# Exploring a nanobody's interface with a Y3-like domain protein

The target was the glycan binding protein Y3-like domain-containing protein from leotiomyceta.

Target sequence: MHFSTFLIAAIALCATSASGKCFQTGKNWGDHAEAKKQLANACNELKGTYHPRQIAARCRYNSPGQVSYIFEIENYNSGDAQIPQDECERNLGAQIDNCGHGGEATHAGVRFRADPNKGSC

Starting nanobody sequence: DVQLQASGGGSVQAGGSLRLSCVASQNVSSFSLLGWYRQVPGSQRERVALIFNNHIFYAGSVEGRFTISRDNAKNSIYLQMNNLKPEDSAVYYCRAVRNYGYWGQGTQVTVSS

Folding the sequences together gives this model.
């Protein structure tokens, strides 16, 4: 039985490239399906080319849940970054899935932050 | 090349108050996001208070104690911090965002018990 599975150490290296953490306090997401729907809508506006140091942010509101969502993408690279819809949803969606009060992570030099809040946009 | 200069930090006893100021080199009304963040060594910067498209948001840990405000005539944003607690000790950074994100250099707040 070969446990060469421990290129899993390489997977741990990929996890460290994410260099972000969950927020420890604050509003939780509530209904994750609704948060994901609002994320998809935000990503329709957030996708595209990010020049070096460029940032965009969007606020979405779930009126029945009384939760607002602030999504940010910021390019820390010295070159342009292309962020298509699916990458936007995947990387911001990971904060919904993995971080009960929101979080942020950096992937390939691009910061993705998703933060649920009390109040409306 | 927006410059943000934060000031007003210092040392206070628990229960005390401080007011942070951040002066921008351009009109603060032109930014869609203005805010205060804080950081302790070894942690990422935590959002404290935010003005986003004229809507105000606070971290739960400071709600009711801190107030963010904007003075467009002075190109400044402020953070009034009341009833300070030792866990509020951090470097506080102001931020402004339009197409680019800008940070001030930070101002230290130390709250002793």
């Amino acid at each position: 039985m070969h446990f060469s599975t421990f290129l899993i150490a390489a997977i741990a290296l990929c996890a460290t490239s994410a260099s972000g953490k969950c927020f420890q306090t604050g509003k939780n997401w509530g209904d994750h399906a609704e948060a994901k729907k609002q994320l998809a809508n935000a990503c329709n506006e957030l996708k595209g080319t990010y020049h070096p140091r460029q940032i965009a942010a969007r606020c979405r509101y779930n009126s029945p849940g009384q939760v607002s969502y602030i999504f940010e993408i910021e390019n820390y690279n010295s070159g342009d970054a292309q962020i298509p819809q699916d990458e936007c949803e995947r990387n911001l969606g990971a904060q919904i899935d993995n971080c009960g009060h929101g979080g942020e992570a950096t992937h390939a030099g691009v910061r993705f932050r998703a933060d649920p809040n009390k109040g409306s946009c | 090349d927006v410059q943000l200069q934060a000031s007003g930090g210092g040392s206070v006893q628990a229960g005390g108050s401080l007011r942070l100021s951040c002066v921008a080199s351009q009109n603060v009304s032109s930014f869609s996001l203005l805010g205060w963040y804080r950081q302790v060594p070894g942690s990422q910067r935590e959002r404290v208070a935010l003005i986003f498209n004229n809507h105000i948001f606070y971290a739960g840990s400071v709600e009711g104690r801190f107030t963010i405000s904007r003075d467009n005539a002075k190109n400044s944003i402020y953070l009034q911090m009341n009833n300070l607690k030792p866990e509020d000790s951090a470097v506080y950074y102001c931020r402004a965002v339009r197409n680019y994100g800008y940070w001030g250099q930070g101002t230290q707040v130390t709250v002793s018990s």

Every statement about binding here is a prediction drawn from a modeled interface, with structures and outcomes alike computed rather than measured.

## H55->Y

The first change, H55->Y in the binder's CDR2 (numbering is sequential along each chain), was predicted to boost binding. The histidine had hydrogen bonded to the backbone of target S120 and C121 while resting against C121. Tyrosine gave up that hydrogen bonding and lay against both residues.

This suggests that covering the end of the target chain with a larger ring was worth more than the polar contacts, which at a protein surface must compete with water. The mutant became the baseline, the design on which further changes were made.

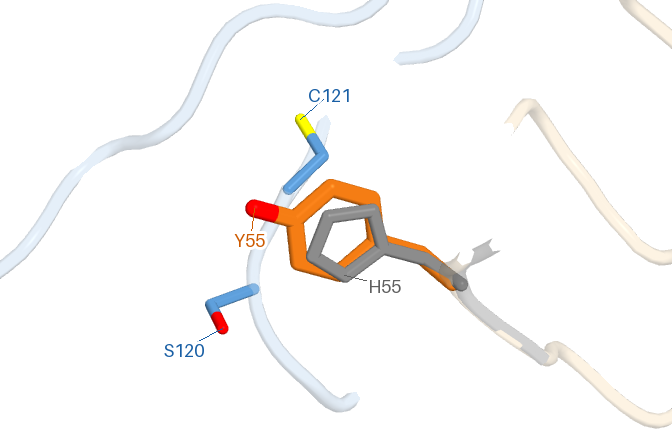
H55->Y beside target S120 and C121, with the old side chain in gray, the new one in orange and target residues in blue. These views use one predicted model apiece and draw its polar contacts as dashes; the discussion ignores those that don't recur across predictions.

## R98->E

For R98->E in CDR3, the predicted effect was strongly negative. The arginine had only grazed target I55, yet with glutamate there the nanobody could not be placed reliably on the target. The change reversed a charge, but R98 had no salt bridge to the target to lose, so its contacts did not explain the result. The baseline kept R98.

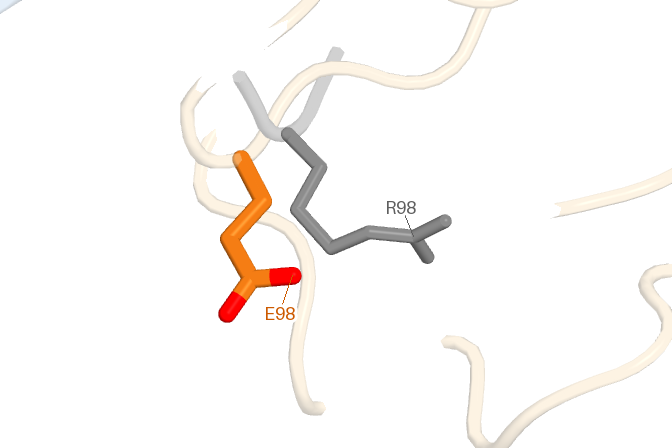
R98->E in close-up, with no target residue near enough to be drawn.

## L50->F

L50->F, in CDR2, was predicted to diminish binding sharply. Leucine had made only light contact with target I70, and the phenylalanine mutant had no dependable binding arrangement. A rigid, bulkier ring may have been hard to accommodate there, even though both side chains are hydrophobic. Leucine stayed.

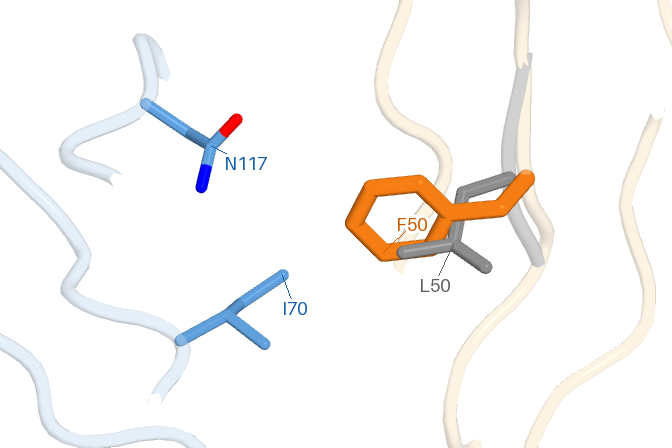
L50->F near target I70 and N117, with the mutant laid onto the baseline's pose.

## F52->Y

Adding a hydroxyl group through F52->Y, also in CDR2, had a large negative predicted effect. The phenylalanine had sat against target A57, R58 and C59, a run of strand residues. With tyrosine, the modeled complex became uncertain.

A hydroxyl is costly to bury without a hydrogen bond partner, and it takes up extra room. Either could explain why this patch preferred phenylalanine, which was retained.

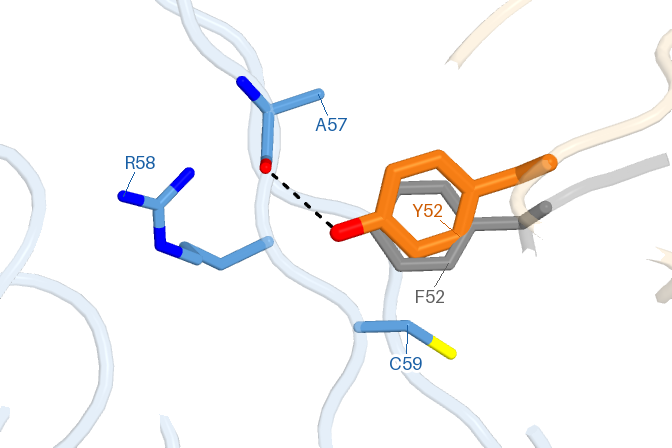
F52->Y alongside target A57, R58 and C59.

## R95->E

The CDR3 charge reversal R95->E was predicted to diminish binding greatly. Arginine had formed a salt bridge with target E74, although it also lay near the positive charge of target R111. The glutamate mutant did not settle into a trustworthy position.

In principle, an acid could have paired with target R111, but it would also have faced the negative E74. The attraction to E74 seems to have been the more important factor, and the baseline kept its arginine.

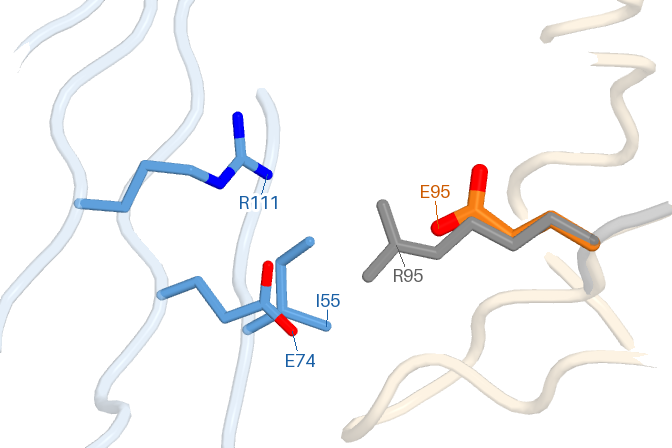
R95->E superimposed on the baseline's pose, with target I55, E74 and R111.

## G101->W

With G101->W in CDR3, the predicted effect was heavily negative. Glycine had brushed target R53 and I55, whereas the tryptophan mutant yielded no reliable complex. There may have been too little space for so large a side chain, or the loop may have needed glycine's backbone flexibility. The change was dropped.

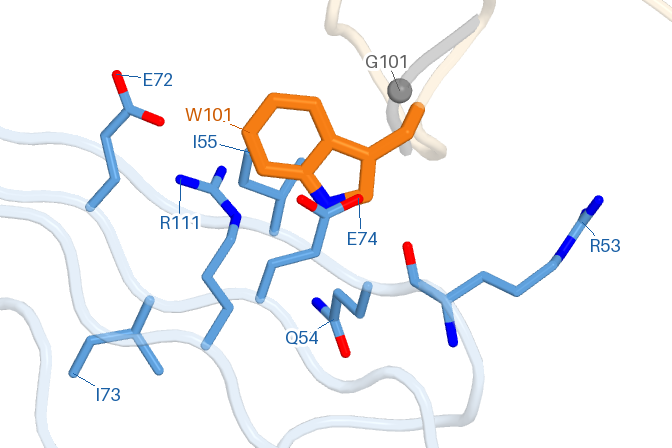
G101->W laid onto the baseline's pose, among target residues including R53, I55, E72, E74 and R111.

## F57->S

F57->S in CDR2 was predicted to diminish binding by a wide margin. The binder's phenylalanine had leaned on target I70 and N117, and without it the nanobody's placement was uncertain. Serine is small and polar, so it probably could not replace the broad nonpolar face that the ring offered these residues. F57 remained.

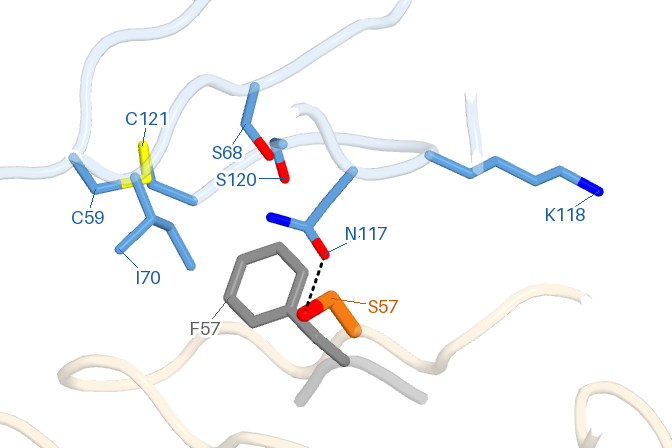
F57->S with target I70 and N117 and their neighbors, including C59 and S68.

## F57->I

Another mutant at that position, F57->I, also had a strongly negative predicted effect. Once again, the ring's contacts with target I70 and N117 gave way to a complex that could not be modeled with confidence. Since isoleucine is hydrophobic too, the site appeared to need something more specific, perhaps the reach and flat shape of an aromatic ring. The baseline was unchanged.

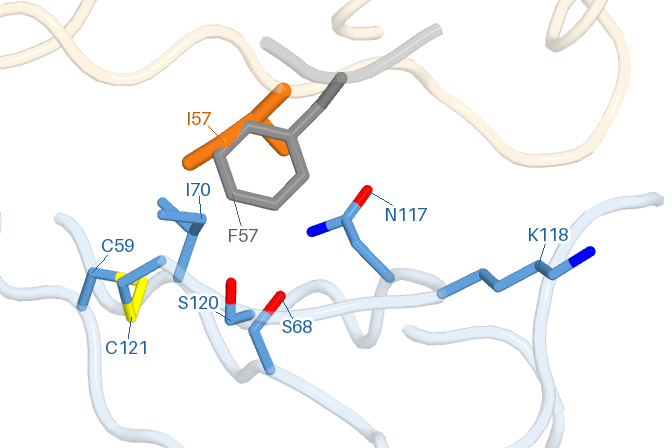
F57->I among target residues including C59, S68, I70 and N117.

## S32->L

In CDR1, S32->L had a positive predicted effect. Serine had made no consistent contact with the target, while leucine just reached target A57. Elsewhere, the binder's framework residue R47 lost its salt bridge with target D115.

A little more hydrophobic surface at the edge of the interface may have helped, although such a light contact does not fully explain a gain that came with a lost salt bridge. L32 joined Y55 in the baseline.

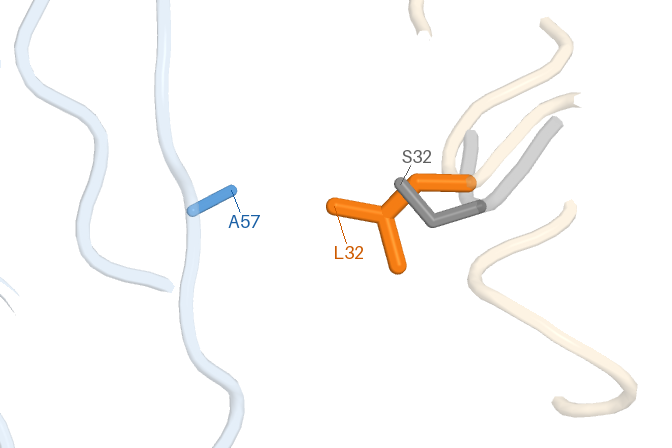
S32->L next to target A57.

## R95->A

Trimming the CDR3 arginine with R95->A was predicted to diminish binding severely. Alanine could not form the salt bridge to target E74, and the mutant had no well-defined position on the target.

Unlike glutamate, alanine introduced no opposing charge, and it also removed any repulsion from target R111. Together, the two mutants suggested that the arginine itself was valuable, most likely for its pairing with target E74. R95 was kept.

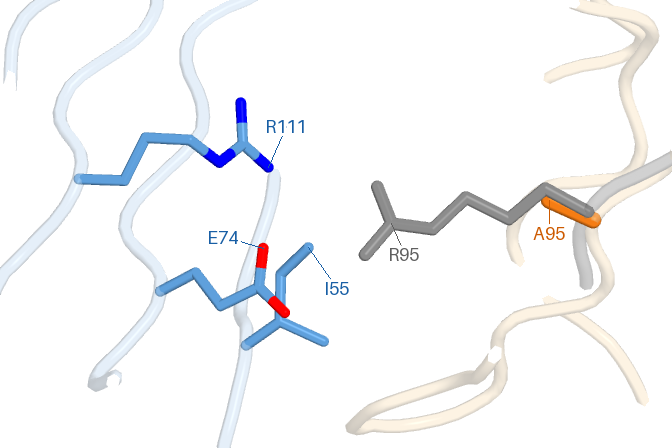
R95->A overlaid on the baseline's pose, with target I55, E74 and R111.

## L33->M

The CDR1 change L33->M was predicted to boost binding. Leucine had only skimmed target A57 and E72, while methionine fitted closely against both. Its longer, unbranched side chain may have reached a surface that leucine could not.

The framework contacts shifted as well. Binder R45 and S61 gained backbone hydrogen bonds to target K21 and T25, respectively, and binder R47 stopped resting against target R113. The benefit may therefore have been spread across the interface. M33 was carried forward with L32 and Y55.

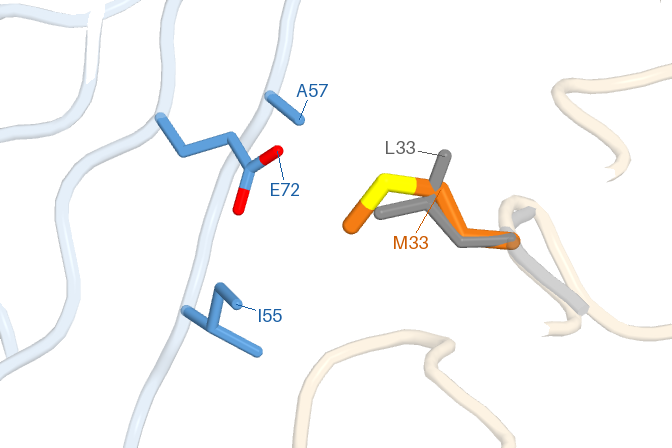
L33->M with target I55, A57 and E72.

## F57->S with L32 and M33 present

When F57->S was made on this newer baseline, the predicted effect was again strongly negative. This time the contacts could be compared. Where phenylalanine had covered target I70 and N117, serine kept only a faint contact with N117.

Binder Y55 picked up contacts with both of those target residues, and binder R47 regained its contact with target R113, while the backbone hydrogen bond from binder R45 to target K21 disappeared. The neighboring tyrosine apparently could not make up for the missing ring, and F57 stayed.

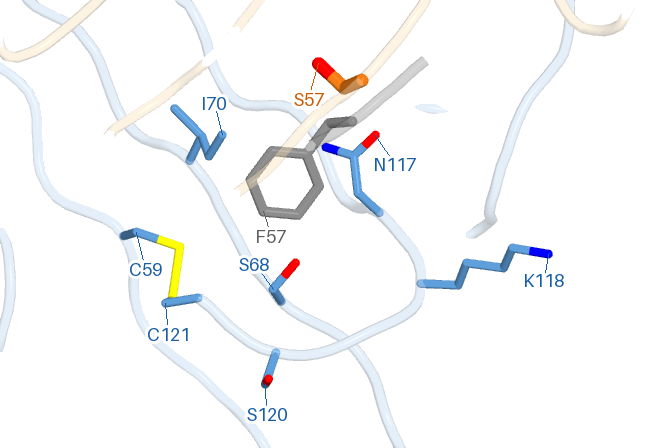
F57->S on the newer baseline, with target residues including I70, N117, S120 and C121.

## L50->F with L32 and M33 present

Repeated on the same baseline, L50->F was predicted to diminish binding, though less drastically than before. Phenylalanine pressed against target I70, which leucine had only grazed. Binder R47 also gained contact with target R113 and a salt bridge with target D115.

These added contacts did not explain the loss. The ring may have strained the surrounding fit, which would be consistent with its poor showing in both backgrounds. L50 was retained.

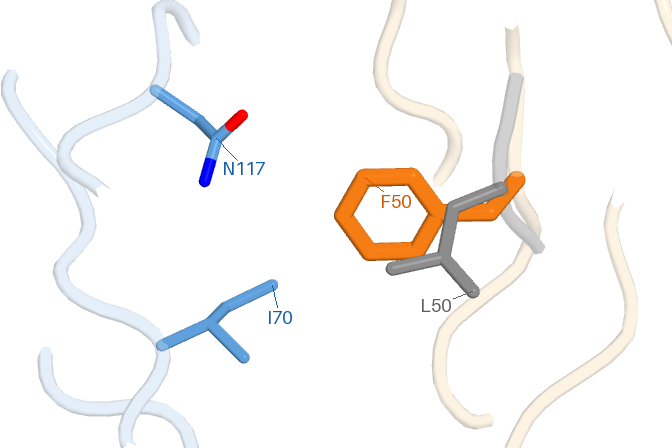
L50->F on the newer baseline, beside target I70 and N117.

## Y55->I

The predicted effect of Y55->I in CDR2 was negative. Tyrosine had spanned target S120 and C121, but isoleucine lay against C121 alone. Like the original histidine, the smaller side chain seemed to cover this end of the target less effectively. The baseline kept tyrosine.

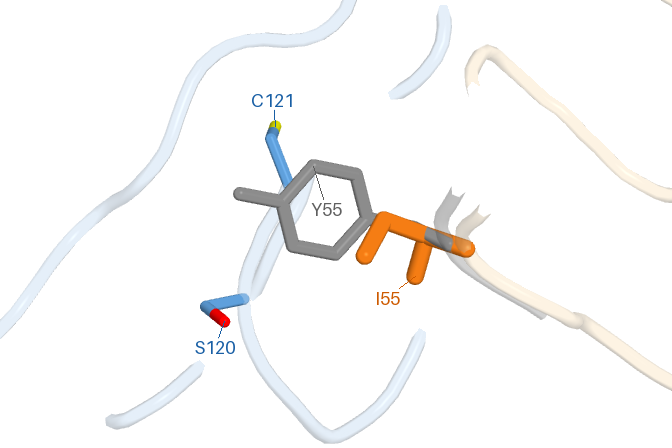
Y55->I next to target S120 and C121.

## Y100->P

Y100->P in CDR3 was predicted to diminish binding substantially. Tyrosine had rested along target R53 and Q54, and proline held on to R53 only. Next door, the backbone-to-backbone hydrogen bond between binder N99 and target I55 was replaced by a different hydrogen bond from N99 to that residue's backbone. Binder F52 also lost contact with target I70.

Proline restricts the backbone, so it may have distorted the loop's pairing with the target strand as well as removing a large ring. Y100 stayed.

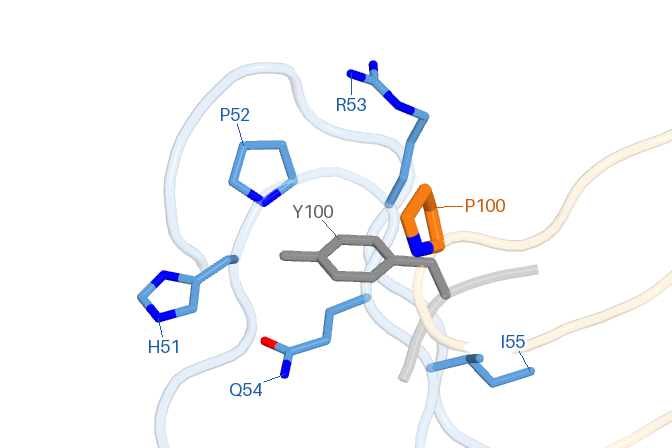
Y100->P along the target stretch from H51 to I55.

## Y55->F

For Y55->F in CDR2, the predicted effect was roughly neutral. Phenylalanine lay against target S120 and C121 just as tyrosine had. Taken with the histidine and isoleucine results, this suggested that the six-membered aromatic ring mattered and the hydroxyl contributed little. With no clear gain, the baseline kept Y55.

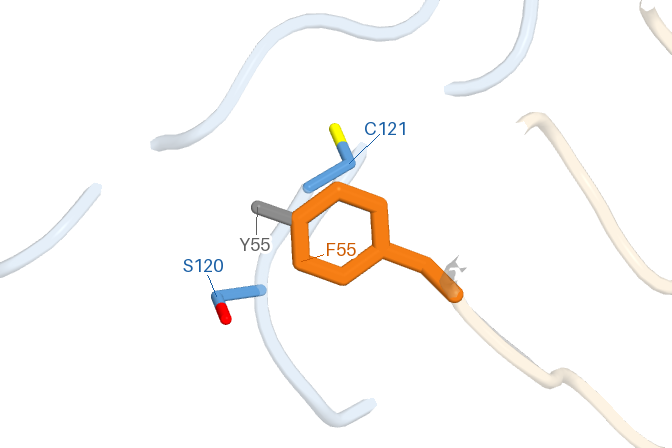
Y55->F beside target S120 and C121.

## The final design: S32->L, L33->M and H55->Y

The best design combined S32->L, L33->M and H55->Y. Together, these changes were predicted to boost binding greatly over the starting nanobody, and the interface was modeled with confidence.

Final sequence: DVQLQASGGGSVQAGGSLRLSCVASQNVSSFLMLGWYRQVPGSQRERVALIFNNYIFYAGSVEGRFTISRDNAKNSIYLQMNNLKPEDSAVYYCRAVRNYGYWGQGTQVTVSS

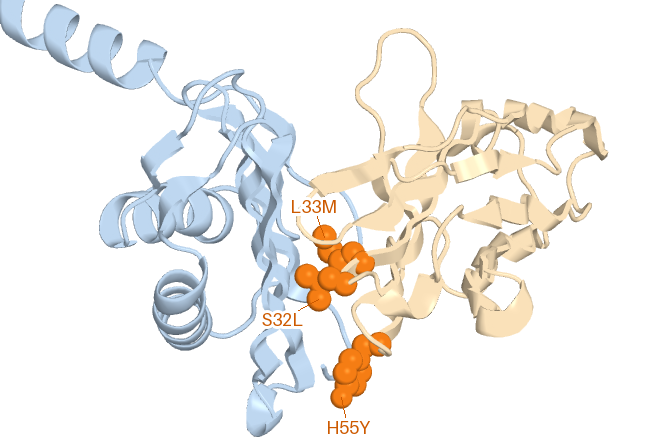
The whole final complex, with the target in pale blue, the binder in pale orange and the side chains that differ from the start as orange spheres.

## What this target wants from a binder

The predictions favored three aromatic residues in the binder's CDR2: F52 against target A57, R58, C59 and I70, F57 against target I70 and N117, and tyrosine or phenylalanine at position 55 over target S120 and C121. In CDR1, they favored hydrophobic side chains with enough reach, namely leucine at 32 near target A57 and methionine at 33 against target A57 and E72.

In CDR3, the preferred residues were arginine at 95, paired with target E74, and tyrosine at 100, along target R53 and Q54. Binder V97 and the backbone of N99 engaged target I55. The framework added salt bridges from R47 to target E72 and from E63 to target K118, plus backbone hydrogen bonds through R45 and S61. These supporting positions were never varied, so their best side chains remain unknown.

The predictions argued against extra bulk at binder positions 50 and 101, a hydroxyl on the ring at 52, and smaller, nonaromatic side chains at 55 or 57. They also disfavored removing the arginine at 95, reversing the charge at 98 and placing proline at 100. Overall, they favored keeping the central rings, the salt bridge to target E74 and the CDR3 backbone pairing intact while extending hydrophobic contact around them.